The target was dynein light chain from Strongyloidea. Its binding site comprised exposed strands, the loop between them and an adjacent helix, and the binder was a 75-residue miniprotein. All structures and shifts in binding described here came from computation, not experiment.

Target sequence: MNFASRRKMSARRRESRRWRDPLEKALRPENILLKETNASKAKASDAILLLGRAIEECGIENEIATFLKKKFDEKHGDTWQCIVGRNFGMHLDCVEFIHMYISKISILLFRC

Starting binder sequence: EKIVILTYPPDKDNPDEPVTVKVSKNIVVAFDPGDIAVLRIARDKDGNGYLEIISAKTGKSVIIYGKDLDSFLDQ

In silico complex, binder last:
């Protein structure tokens, strides 16, 4: 028990995999919701498809954010940014944005 | 109670590689080095934690709110 108590503090630091914890097993590409966008339908459709690929190929939210940003820069021009997180609200003063959900994960692709 | 203005110079080995920053337990931001003038985490007048991202080129901004940011600022 005493070893477990000290290691419990250290072991809890390994939260990088919580993206795939049991509550997140519902992360399936078909469950992606387009929440709001001012981008073209073609860009929004691309974003949904790319998020679907990111969910299947990436293991953590850092990888998802990087994947989407890089793919969007390659296809639609550089200067995109990507925010991935849970339960956040937003105020946007930007040129283009695509806001998506999957489960409680919010994804915002945008460029200013 | 104030917060962090961060700058991210290009990686010398991978100068085109985007920067990915975990700004809180549950919020990650990916962007190009030099594109962001300000990445600020602070509280508004009502005590709500926010993340502000200001473009270096245009001065336009995105503001993100969330309970995760409140918890971060309480540390």
């Amino acid at each position: 028990m005493n070893f477990a108590s000290r290691r419990k503090m250290s072991a809890r630091r390994r939260e990088s995999r919580r993206w795939r914890d049991p509550l997140e097993k519902a992360l399936r590409p078909e469950n992606i919701l387009l929440k709001e966008t001012n981008a073209s339908k073609a860009k929004a459709s691309d974003a949904i498809l790319l998020l679907g690929r990111a969910i299947e190929e990436c293991g953590i939210e850092n990888e998802i954010a990087t994947f989407l940003k890089k793919k969007f820069d390659e296809k639609h021009g550089d200067t995109w940014q990507c925010i991935v997180g849970r339960n956040f609200g937003m105020h946007l003063d930007c040129v283009e944005f695509i806001h998506m959900y999957i489960s409680k994960i919010s994804i915002l692709l945008f460029r200013c | 109670e104030k917060i962090v203005i961060l700058t991210y110079p290009p990686d010398k080995d991978n100068p085109d590689e985007p920067v990915t920053v975990k700004v809180s337990k549950n919020i990650v931001v990916a962007f190009d080095p030099g594109d962001i003038a300000v990445l600020r985490i602070a509280r508004d007048k009502d005590g709500n934690g926010y993340l502000e991202i200001i473009s270096a080129k245009t001065g336009k901004s995105v503001i993100i709110y969330g309970k995760d940011l409140d918890s971060f600022l309480d540390q």

At the start, binder strand 3 paired with the target backbone at C82 and V84, and binder strand 6 with target G89, H91 and D93. Below, residues belong to the binder unless assigned to the target.

The first mutant was A30V + I63T + L69F. In strand 3, A30 lay against target A65; in strand 6, I63 paired with target H91; and L69, in helix 1, had no lasting contact. The modelled interaction became much stronger, making this the working design. V30 additionally reached target T66 and K69, T63 kept the backbone bond, and F69 stayed off the interface. Valine plausibly filled space beside the target helix, although its contribution was not isolated.

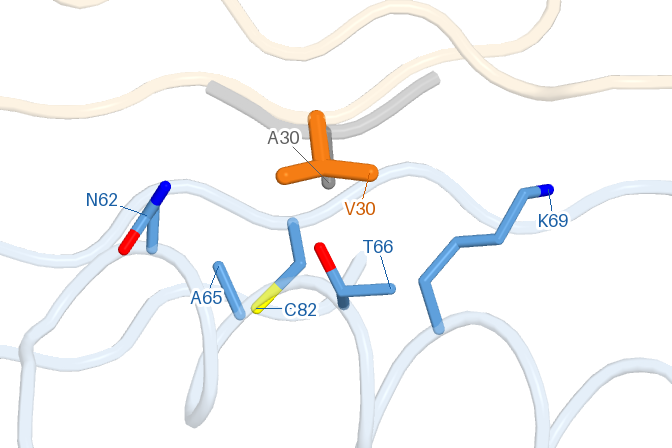
A30V beside target A65, T66 and K69, with the old side chain gray, the new one orange and target residues blue. The close-ups each come from a single predicted structure, whose polar contacts are dashed; a bond that most other predictions lack is treated as absent in the text.

P18V + K60M + I64V altered a loop proline resting on target K69 and K70, a lysine salt-bridged to target D93, and an isoleucine contacting target I83, F88 and M90. It ranked far lower. V18 kept its neighbours, but M60 could not form the salt bridge and V64 reached only target F88. Losing both charge pairing and nonpolar coverage along strand 6 probably contributed.

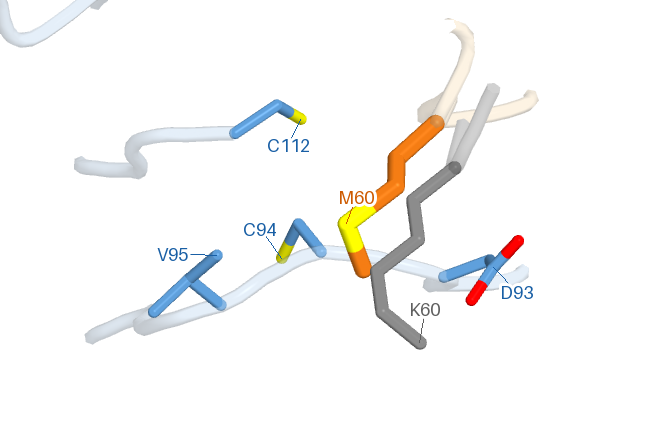
K60M with target D93, C94, V95 and C112.

In V28L + V62T, the first valine had touched target E61 and N62, and the second target L92, C94 and F110. The modelled interaction weakened sharply. L28 retained the same partners, whereas T62 lost target C94. A hydroxyl may have suited that nonpolar patch poorly, or leucine may have crowded the target helix.

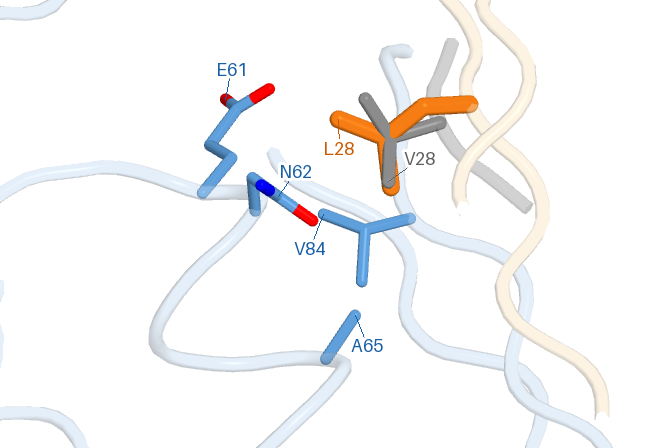
V28L near target E61, N62, A65 and V84.

Next, I36M + T63Y replaced a loop residue lying on target Q81 and the threonine paired with target H91. This mutant ranked well below the working design. Y63 added side-chain packing on that histidine, but M36 had no stable partner, and the backbone hydrogen bond between D32 and target Q81 disappeared. The losses around this glutamine may have outweighed the aromatic contact.

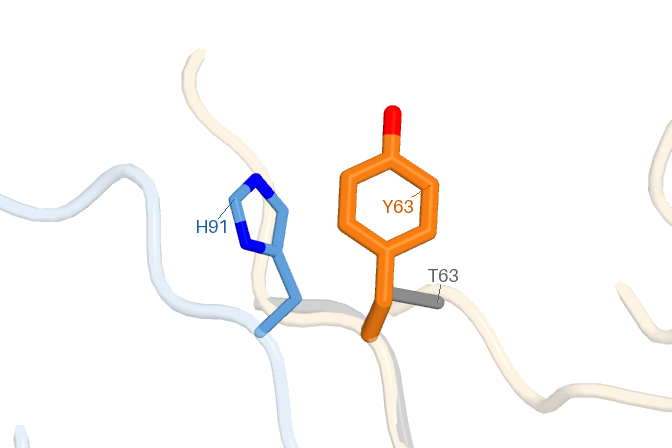
T63Y beside target H91.

I53W + Y65T changed a strand 5 isoleucine touching target I83 and F110 and a tyrosine backbone-bonded to target G89. The result was a weaker modelled interaction. W53 contacted target Q81, F110 and C112 but not I83, while T65 preserved the pairing. The bulky indole may have displaced I36, which lost its contact with target Q81.

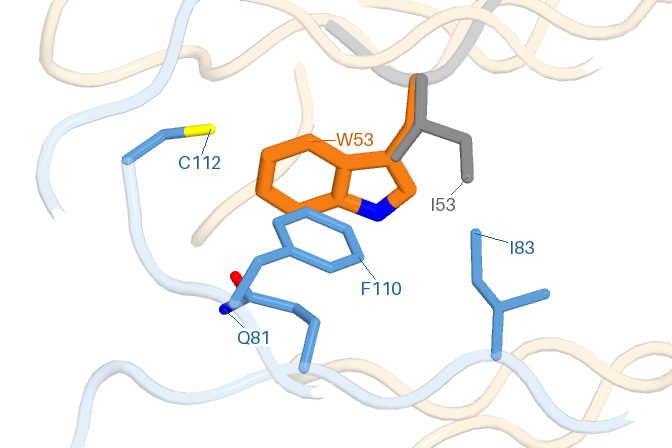
I53W among target Q81, I83, F110 and C112.

V29L + G66N involved a strand 3 valine on target I83 and a strand 6 glycine that only grazed target N87. The mutant ranked higher and became the working design. L29 still met target I83, and N66 hydrogen-bonded to the backbone of target R86 and N87. An amide satisfying exposed loop backbone offered a likely explanation, though the larger leucine could also have helped.

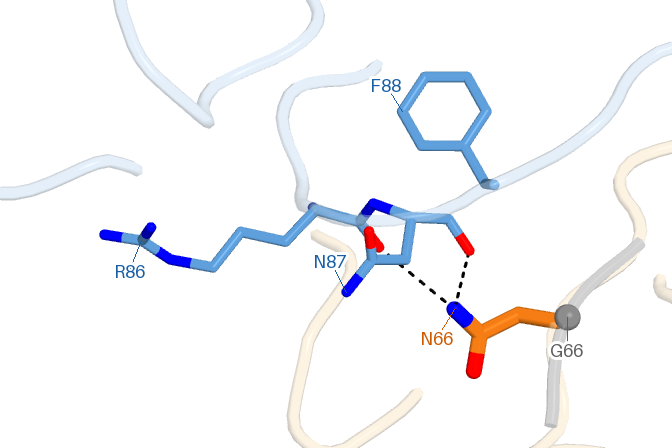
G66N alongside target R86, N87 and F88.

On this background came N26L + Y65H. Loop residue N26 shared a backbone bond with target R86, and Y65 both paired with and leaned on target G89. The modelled interaction was much weaker. Both backbone bonds survived, but H65 no longer packed against the glycine. The smaller ring may have covered it less well, and leucine may have suited the polar loop poorly.

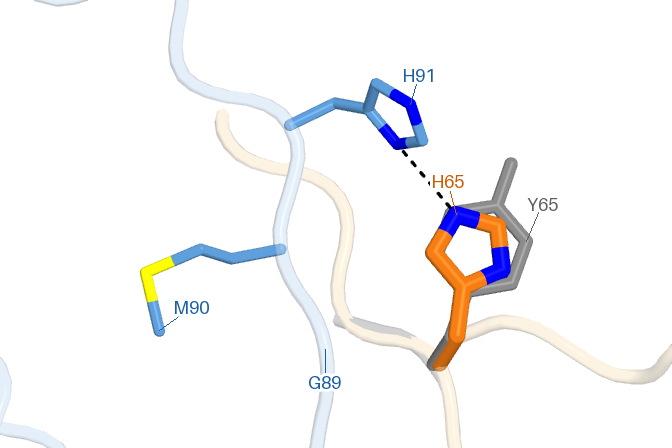
Y65H with target G89, M90 and H91.

L29W + V30L enlarged neighbouring strand 3 residues, one facing target I83 and the other target A65, T66 and K69. The pair ranked far lower. Those contacts persisted and W29 added a hydrogen bond to target Q81, but T20 in strand 2 lost target N62 and T66. The extra bulk perhaps pushed that strand away from the target helix.

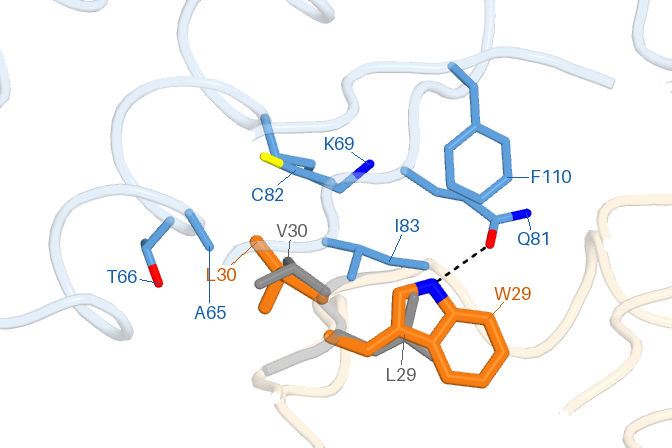
L29W + V30L with target A65, T66, K69, Q81 and I83.

Before the swaps I27K + S61P + N66P, I27 rested on target F88, S61 paired with target D93, and N66 bonded to target R86 and N87. The mutant fell far down the ranking and could not be placed reliably on the target. Proline lacks the amide hydrogen used in strand pairing, so strand 6 was probably disrupted, while lysine brought charge to a nonpolar contact.

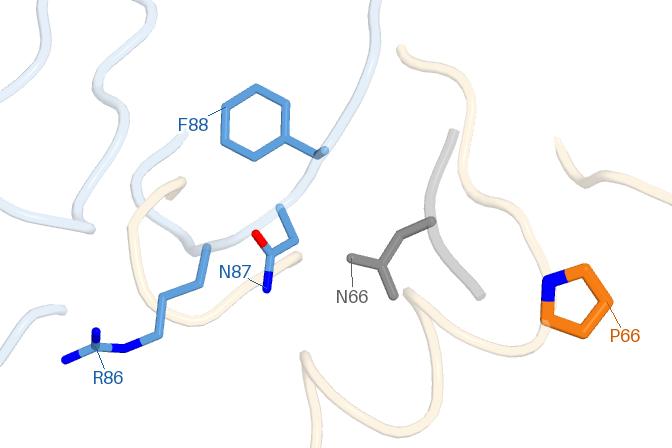
N66P overlaid on the working design's pose, near target R86, N87 and F88.

I27R + V62R put arginine at the positions contacting target F88 and target L92, C94 and F110, respectively. It ranked much lower, and no dependable binding arrangement emerged. Long, charged side chains were presumably hard to accommodate on these hydrophobic surfaces, where they would have to shed water.

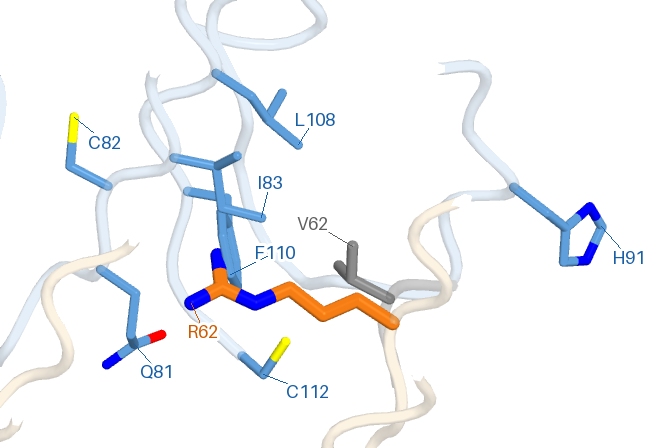
V62R superimposed on the working design's pose, with target I83, L108, F110 and C112.

V28L + V62E revisited the valine beside target E61 and N62 and the valine on the patch around target L92. This combination also ranked far lower, with its placement uncertain. Burying a carboxylate was a likely penalty, but the accompanying leucine could not be excluded as a cause.

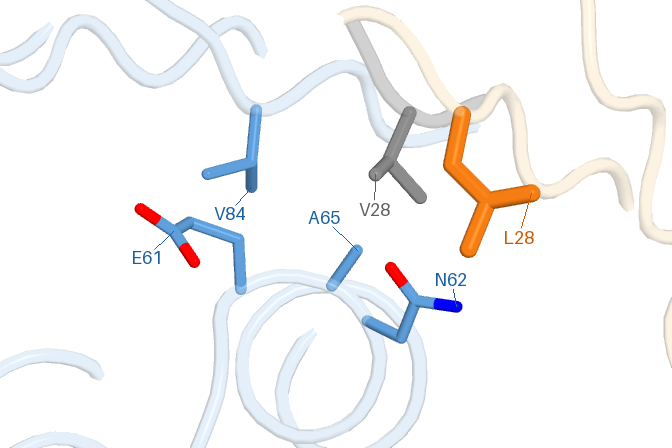
V28L laid onto the working design's pose, beside target E61, N62, A65 and V84.

D32M + D35E changed two loop aspartates. D32 formed a salt bridge with target K69 while sitting near the like-charged target D73, and D35 hydrogen-bonded to target T79. The modelled interaction got weaker. M32 packed against target K69 and T79 and made a backbone bond to target Q81; E35 touched target T79 without a hydrogen bond. Added packing apparently did not repay the lost polar interactions.

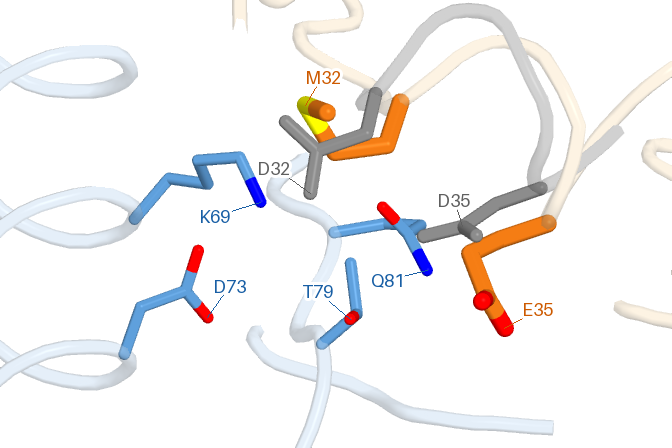
D32M + D35E with target K69, D73, T79 and Q81.

In F31H + K60Q + Y65V, the original residues had brushed target Q81, salt-bridged target D93 and covered target G89, respectively. A large weakening of the modelled interaction followed. H31 made fuller contact with the glutamine, but Q60 lost the bridge along with target C94 and V95, and V65 kept only its backbone bond. The strand 6 losses seemed the likelier cause, echoing earlier swaps at both positions.

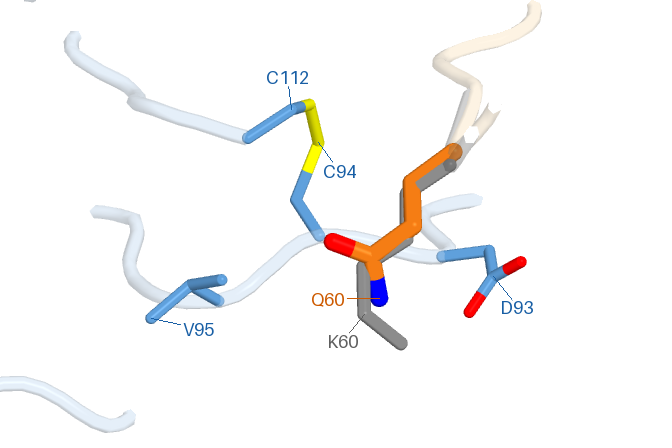
K60Q next to target D93, C94, V95 and C112.

V28I + F31M modified strand 3, where V28 met target E61 and N62 and F31 lay at the fringe of target Q81. It ranked lower. M31 remained marginal, while I28 lost target E61 and T20 lost its hydrogen bond to target T66. Even an extra methyl group may have disturbed the fit against the helix.

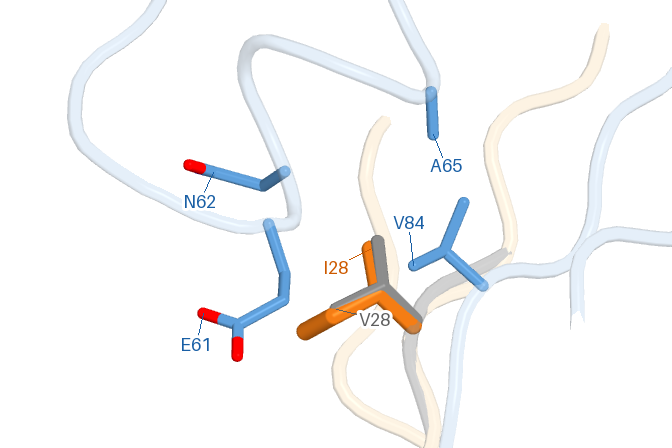
V28I with target E61, N62, A65 and V84.

Y8P + L29V combined a swap at a loop tyrosine lacking stable target contact with reversion of the leucine on target I83. The modelled interaction weakened. V29 still touched that isoleucine and P8 remained off the interface, so their contacts did not explain the result. Leucine may have fitted better, or proline may have strained the binder's loop.

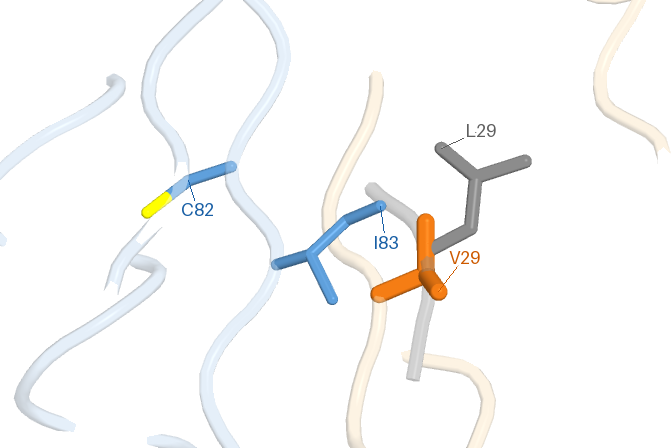
L29V beside target C82 and I83.

F31Y + D32S replaced the phenylalanine skimming target Q81 and the aspartate near target K69 and D73. The ranking was essentially unchanged, and the working design was retained. Y31 settled against target Q81, while S32 hydrogen-bonded to target K69 and touched target T79. Relief of charge repulsion, together with the new contacts, may have offset the lost salt bridge.

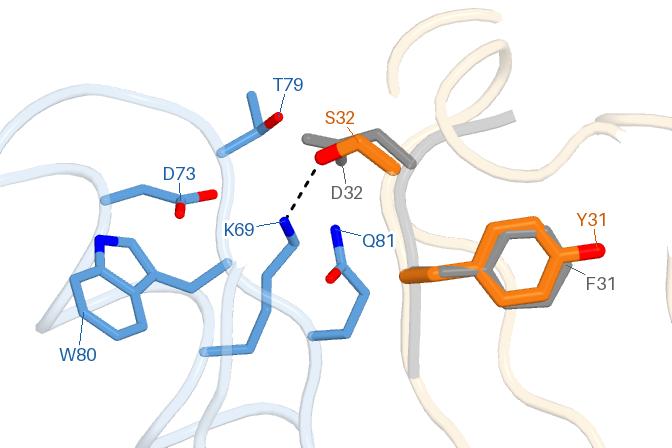
F31Y + D32S among target K69, D73, T79, W80 and Q81.

V30Y + D35S exchanged the valine facing target A65, T66 and K69 and the aspartate bonded to target T79. The modelled interaction became far weaker. Y30 kept those neighbours and S35 bonded to target Q81 instead, but E17 and P18 lost target K70, and T20 lost its bond to target T66. As with leucine at position 30, a large side chain may have wedged the binder off the helix.

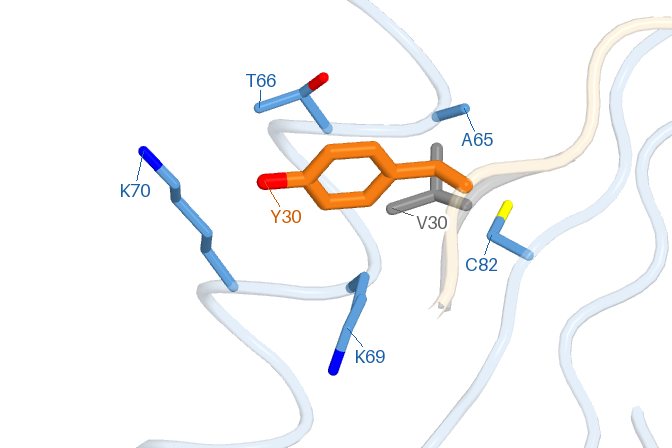
V30Y with target A65, T66, K69, K70 and C82.

I27M + V28T altered the strand 3 residues lying on target F88 and on target E61 and N62. This mutant ranked lower. M27 extended to target I83 and G85, but T28 lost target E61 and I64 lost target I83. Methionine may merely have competed with I64 for the same surface, while threonine probably reproduced valine's packing imperfectly.

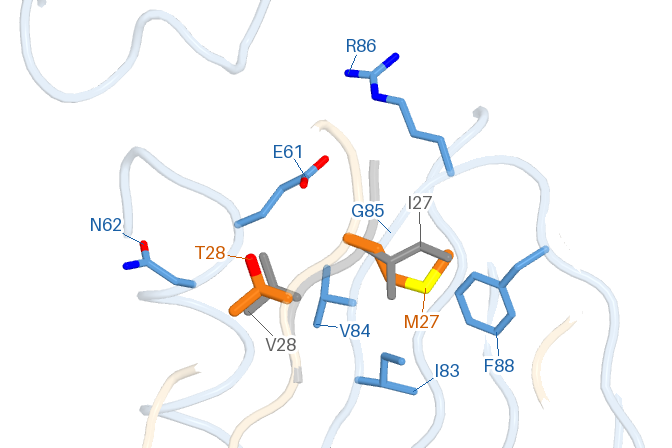
I27M + V28T near target E61, N62, I83, G85 and F88.

The best design overall carried V29L + A30V + I63T + G66N + L69F. It ranked far above the starting binder, and its interface was predicted with confidence.

Final binder sequence: EKIVILTYPPDKDNPDEPVTVKVSKNIVLVFDPGDIAVLRIARDKDGNGYLEIISAKTGKSVTIYNKDFDSFLDQ

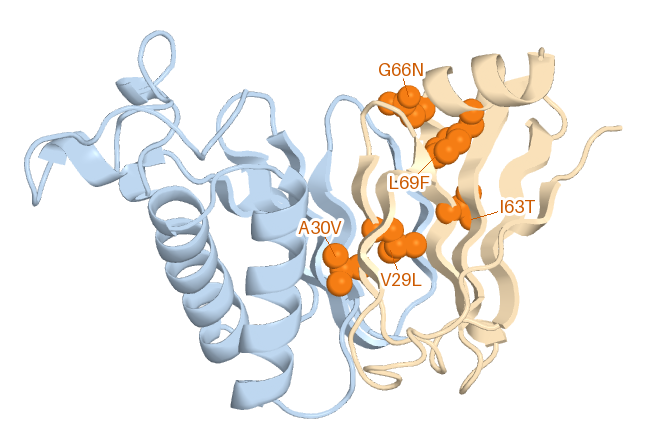
The final complex, with the target pale blue, the binder pale orange and side chains differing from the start as orange spheres.

Taken together, the predictions favored a binder whose strands 3 and 6 paired with the target backbone and presented moderately sized nonpolar side chains: I27, L29 and I64 over target I83 and F88, V62 against target L92 and F110, and compact valines at 28 and 30 facing the target helix. Around this core they favored K60 opposite target D93, Y65 over target G89, N66 bonding to the backbone of target R86 and N87, and small polar residues at 32 and 35 for target K69 and T79. They disfavored charge at 27, polar or charged groups at 62, proline in strand 6, and side chains larger than valine at 28 or 30. Because every mutant combined swaps, these preferences remained inferences, but added contacts repeatedly failed to improve predicted binding when established ones were lost.